Engineer: The site is a stretch of strands and loops where methionines, prolines and aromatic rings lie among histidines and acidic residues. How does a small protein cover the greasy parts while satisfying the polar ones? The target is a bacterial glyoxalase/bleomycin resistance/extradiol dioxygenase family protein, and the binder is a 64-residue minibinder.

Target: MTDNNQPVQPPVLGGPCPYLSVQGAAKASDFYVEALGAREVMRMPPDDKGRYMHIHLVINGGSLMLADVFPEHGHPWEKPAGMTLHLAVADVDAAFDKAIKAGAEVVLPPQDMFWGDRYGQFRDPFGVLWSMGAPQKKS

Starting binder: DEVPFPLANLRDFFRAFARMMRASVRAYKEGDDYIIVITFPSGDEVIFVARYDKDGNLRVSRKK

Analyst: All structures and binding effects here are computed estimates, and none has been tested by experiment. The starting binder is our first template, the best design so far, and it has no reliable modeled position on the target.

Engineer: The first round is P6S/R62F, in a binder loop and strand 4, with no established contacts to lose. What happens?

Analyst: Predicted affinity is essentially unchanged. The binder still finds no definite position, so the template stays.

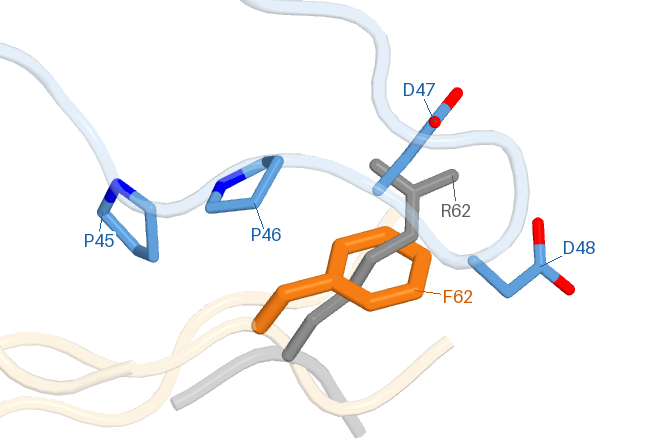
Binder R62F beside target P45, P46, D47 and D48, with old side chains gray, new ones orange and target residues blue. Only one of the repeated predictions is pictured each time, with dashes for its possible hydrogen bonds; only those that persist from model to model count as bonds in the text.

Engineer: What about M21H/V46K, replacing two hydrophobic residues without known partners in helix 1 and strand 3?

Analyst: It is inferior by the score. Neither version docks convincingly, so contacts cannot say why.

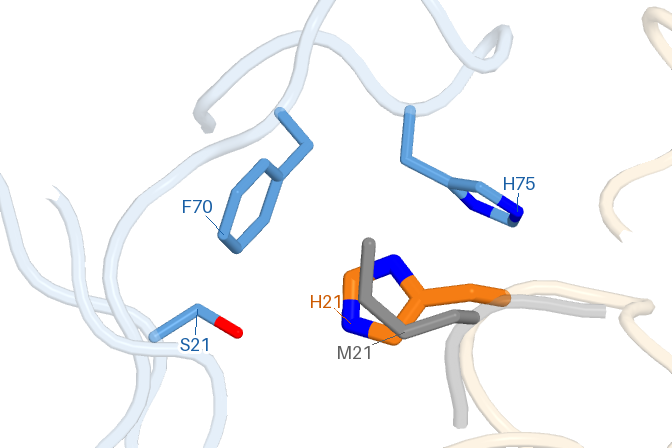
Binder M21H with target S21, F70 and H75.

Engineer: Still without contacts, next is M20K/F40W/V46A/R62Y, across helix 1 and strands 2, 3 and 4.

Analyst: Predicted binding is stronger, and this becomes the template, now with a defined pose. Binder K20 lies against target Y19 and hydrogen-bonds to its backbone and to S21. Binder W40 rests on target M53, F70 and H73, hydrogen-bonding to H73. Binder Y62 covers the target loop from P45 to D48, while A46 grazes target M53. Side chains offering both surface and a polar group plausibly suit this mixed site, but the four mutations share the credit.

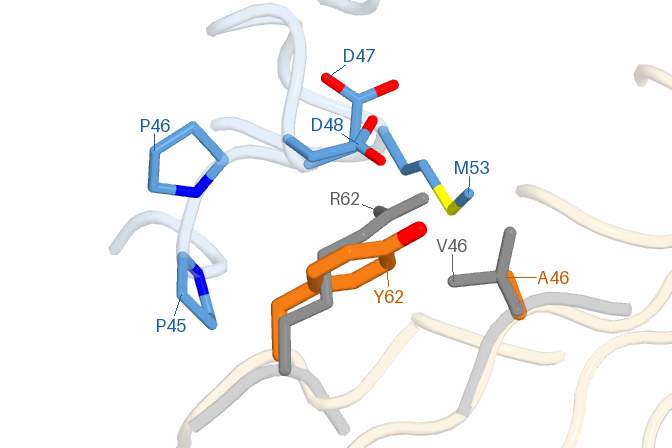
Binder R62Y and V46A with target P45, P46, D47, D48 and M53.

Engineer: And D44S/L58Y? Binder D44, in strand 3, leans on target H73; L58, in strand 4, has no lasting partner.

Analyst: The score hardly moves, so the template stands. Binder S44 only brushes target H73, Y58 just reaches target M42, and binder F17 loses contact with target Y19.

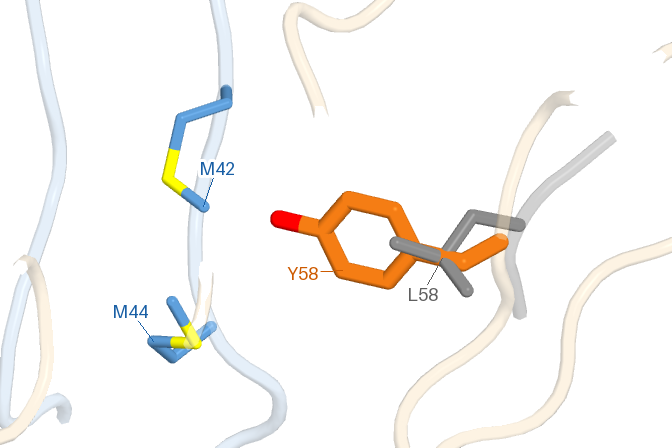
Binder L58Y near target M42 and M44.

Engineer: A8D adds a charge to helix 1, where the alanine makes no persistent contact. Does it matter?

Analyst: Predicted affinity holds level, and the mutation is not kept. The aspartate finds no partner either.

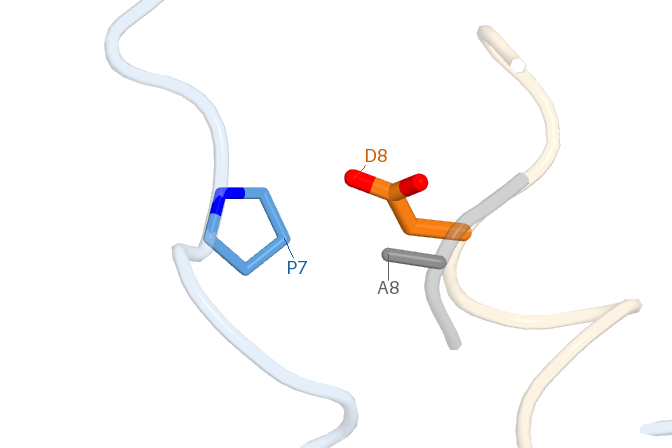
Binder A8D near target P7.

Engineer: Now R22M/W40L. Binder R22 is an unengaged loop residue, while W40 touches target M53, F70 and H73.

Analyst: Predicted binding is much weaker, and the pose becomes uncertain. Leucine lacks the indole's broad face and hydrogen-bond donor, a likely cause, although R22M may contribute.

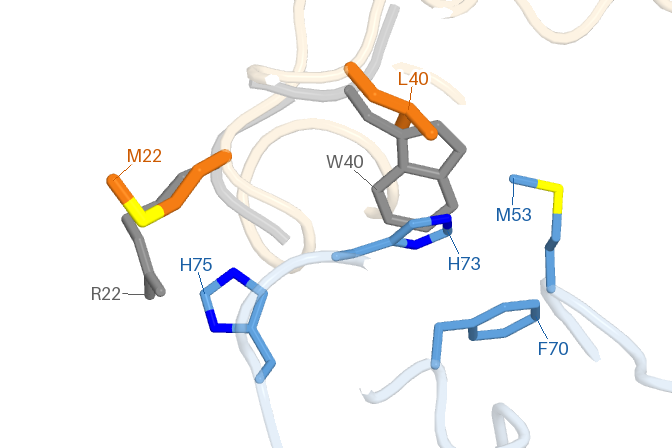
Binder W40L and R22M with target M53, F70, H73 and H75.

Engineer: In strand 4, how does Y62L/K64R fare? Binder Y62 covers target P45 through D48, and K64 has no regular contact.

Analyst: Predicted affinity decreases, and the placement is no longer trustworthy. A flat ring with a polar tip probably suits those prolines and aspartates better than leucine, but K64R clouds the comparison.

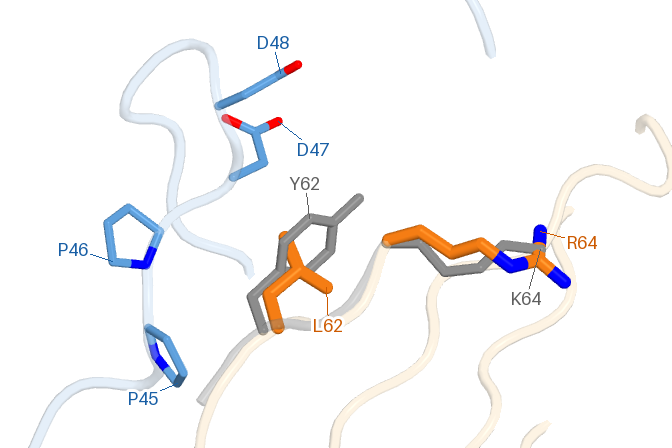
Binder Y62L and K64R with target P45, P46, D47 and D48.

Engineer: Take W40F/I47T/L58A/K63R. Of these binder strand residues, only W40 steadily engages the target, at M53, F70 and H73.

Analyst: The variant is inferior by the score and lacks a dependable pose. Phenylalanine gives up a hydrogen bond, while I47T and L58A might loosen the binder's own packing. Their effects cannot be separated.

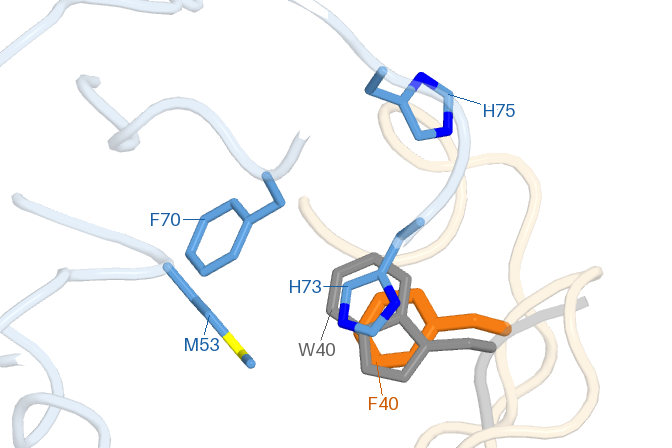
Binder W40F with target M53, F70, H73 and H75.

Engineer: W40R/N57F changes that same tryptophan, along with a strand 4 asparagine that skims target P7. The result?

Analyst: Predicted affinity decreases sharply, with no clear docking position. Arginine can donate hydrogen bonds, but its charge may sit poorly against methionine and phenylalanine. N57F could also be involved.

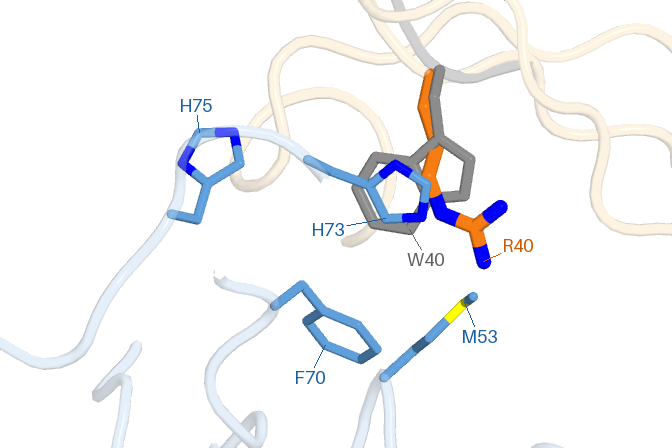
Binder W40R, superimposed on the template's pose, with target M53, F70, H73 and H75.

Engineer: What of K54Y, in a binder loop that stays clear of the target?

Analyst: Predicted binding is about the same, and the template remains. Tyrosine reaches nothing there either.

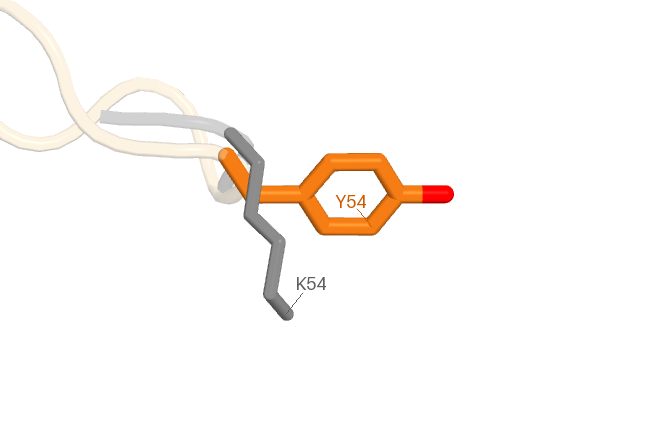
Binder K54Y, with no target residue close enough to draw.

Engineer: Then N9Q/S42D. Binder N9, in helix 1, contacts the target's Q9 and hydrogen-bonds to its backbone; loop residue S42 grazes target H73.

Analyst: This pair is superior by the score and is carried forward. Binder Q9 hydrogen-bonds to the backbone of target P10, and D42 to target H73. A carboxylate is a natural partner for histidine, though glutamine's longer reach may help too.

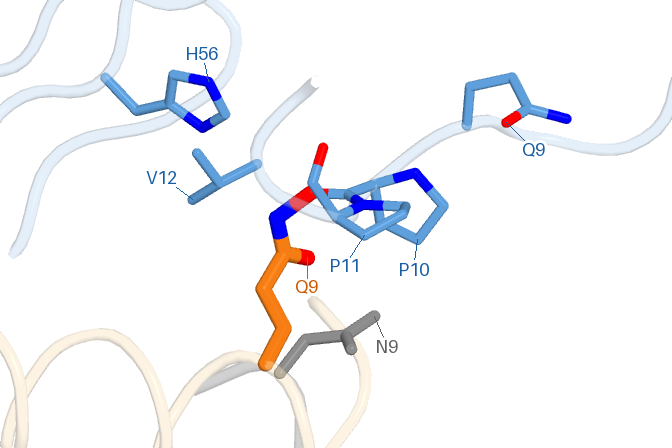
Binder N9Q with target Q9, P10, P11, V12 and H56.

Engineer: F48V shrinks a strand 3 side chain lying on target M44, P45 and M53. What follows?

Analyst: Predicted binding is weaker. Valine loses those contacts, apparently too short to span the patch. Binder F14 and I38 now touch target M53, and Y62 trades its contact with target D48 for a hydrogen bond to the P45 backbone, without making up the loss. As a lone mutation, this argues directly for keeping F48.

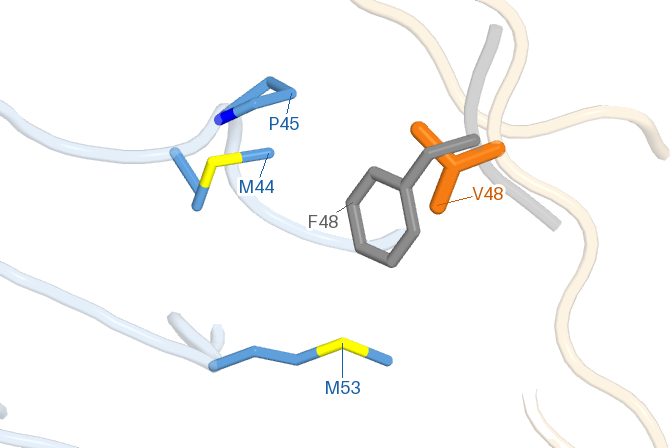
Binder F48V with target M44, P45 and M53.

Engineer: A8D returns in A8D/D12E. Neither helix 1 residue has a consistent target partner.

Analyst: Predicted affinity increases, and both enter the template. The new residues have no steady partners either, so contacts leave this unexplained. Glutamate generally favors helices more than aspartate, and A8D alone was neutral, but that was on an earlier template.

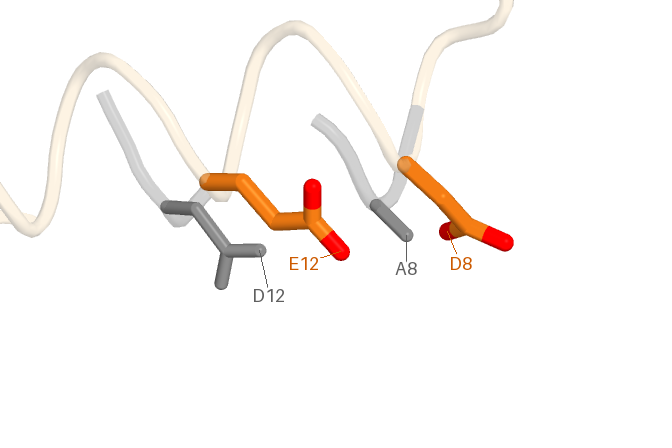
Binder D12E and A8D, with no target residue within drawing range.

Engineer: How about F5V, where the binder's loop phenylalanine rests on target M42?

Analyst: Stronger binding is predicted, making this the template. Valine touches both target M42 and M44, and binder V3 gains target P45. The smaller side chain seems to let this segment settle closer.

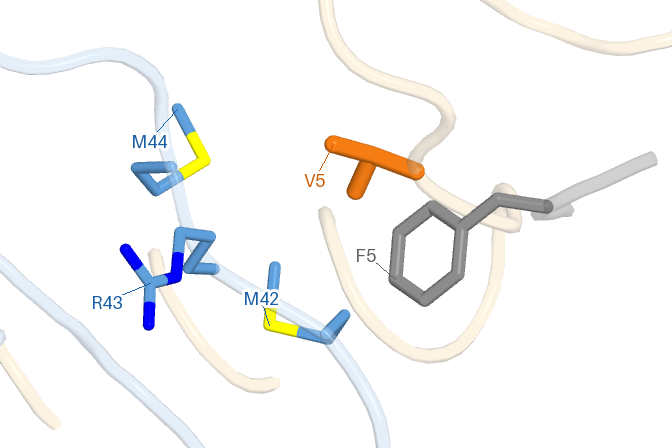
Binder F5V with target M42, R43 and M44.

Engineer: Next, F17M/D42T. Binder F17, in helix 1, sits on target M53, and D42 hydrogen-bonds to target H73.

Analyst: It is far inferior by the score, and the pose loses definition. A rigid ring and a carboxylate disappear together, so either loss could be responsible.

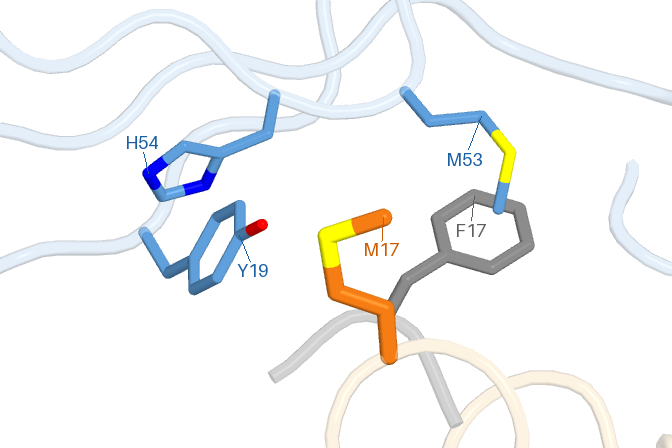
Binder F17M with target Y19, M53 and H54.

Engineer: And E12I/W40F? Binder E12 has no partner, while W40 now contacts target F70, H73 and H75, hydrogen-bonding to H73.

Analyst: Predicted affinity barely changes, so the template is retained. Binder F40 keeps only packing against target H73, but I12 picks up target V12, F17 adds target Y19 and F70, and A46 meets target M53. Those gains may offset the lost indole, so tryptophan is not indispensable in every setting.

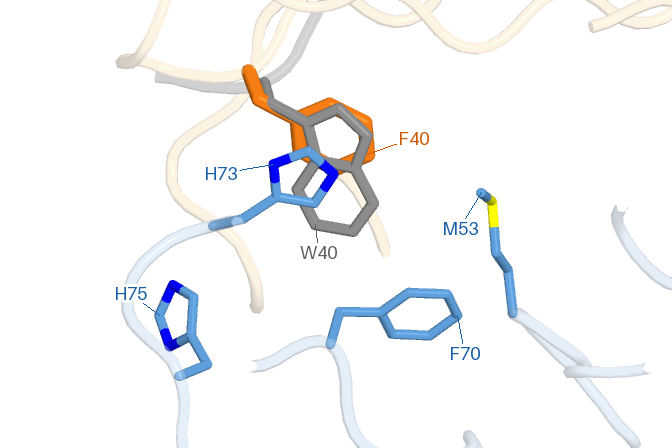
Binder W40F alongside target M53, F70, H73 and H75.

Engineer: What does D8E/F17R do in helix 1? Binder D8 is unengaged, and F17 lies against target M53.

Analyst: Predicted binding is far weaker, with no credible pose. Both replacements of F17 accompany large losses, suggesting that its ring matters, though neither comes alone.

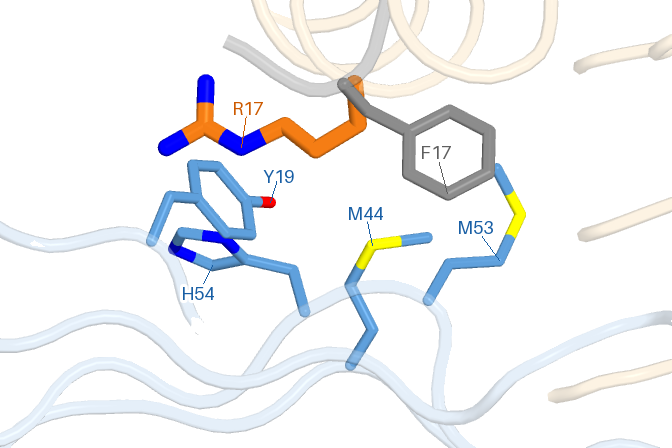
Binder F17R with target Y19, M44, M53 and H54.

Engineer: Consider D1S/P41S, both in binder loops. D1 brushes target P45, and P41 makes no lasting contact.

Analyst: Predicted affinity increases, and the pair is kept. Binder S1 still grazes target P45, and S41 lightly touches target H73. Contacts this faint do not explain the gain.

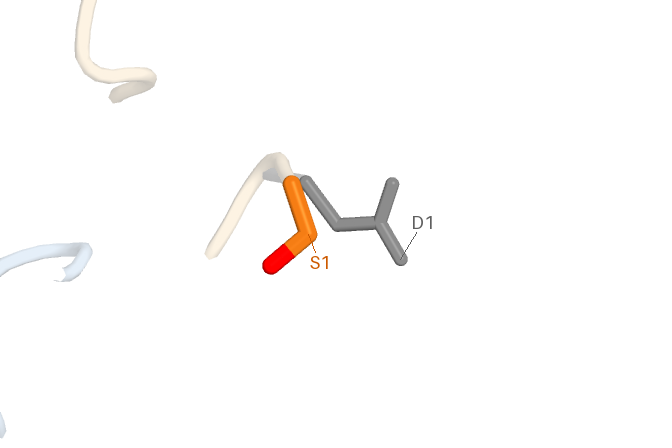
Binder D1S, with no target residue near enough to show.

Engineer: Which design comes out best overall?

Analyst: That last template, which is far superior to the start by the score and has a confidently modeled interface. It carries D1S/F5V/A8D/N9Q/D12E/M20K/F40W/P41S/S42D/V46A/R62Y.

Final binder: SEVPVPLDQLREFFRAFARKMRASVRAYKEGDDYIIVITWSDGDEAIFVARYDKDGNLRVSYKK

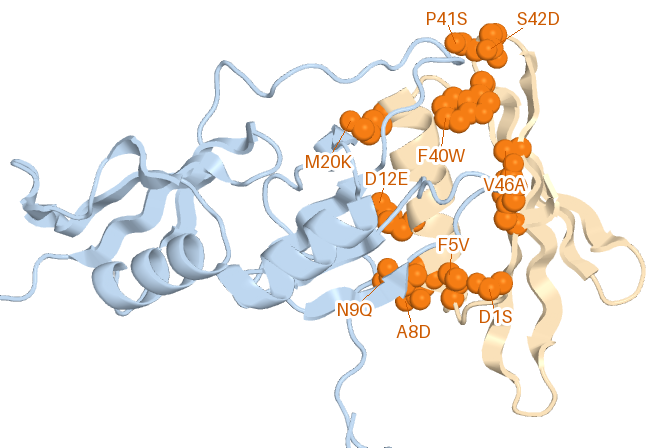
The final complex, with the target pale blue, the binder pale orange and side chains differing from the start as orange spheres.

Engineer: So what does this target want from a binder?

Analyst: The predictions favor hydrophobic cover for the target's methionines. Binder F13, F17 and F48 gather around target M53, while V3, V5, L10 and V60 help cover target M42, M44 and P45. Position 48 does better with a ring, position 5 with compact valine.

Around that center, they favor side chains with polar groups: binder W40 and D42 hydrogen-bonding to target H73, K20 at target Y19 and S21, Y62 along target P45 to D48, and Q9, which ends up hydrogen-bonded to target H56. Support for these comes from combined mutations.

The predictions discourage shrinking binder F48 and, less directly, replacing the rings at 17, 40 and 62 with nonaromatic side chains.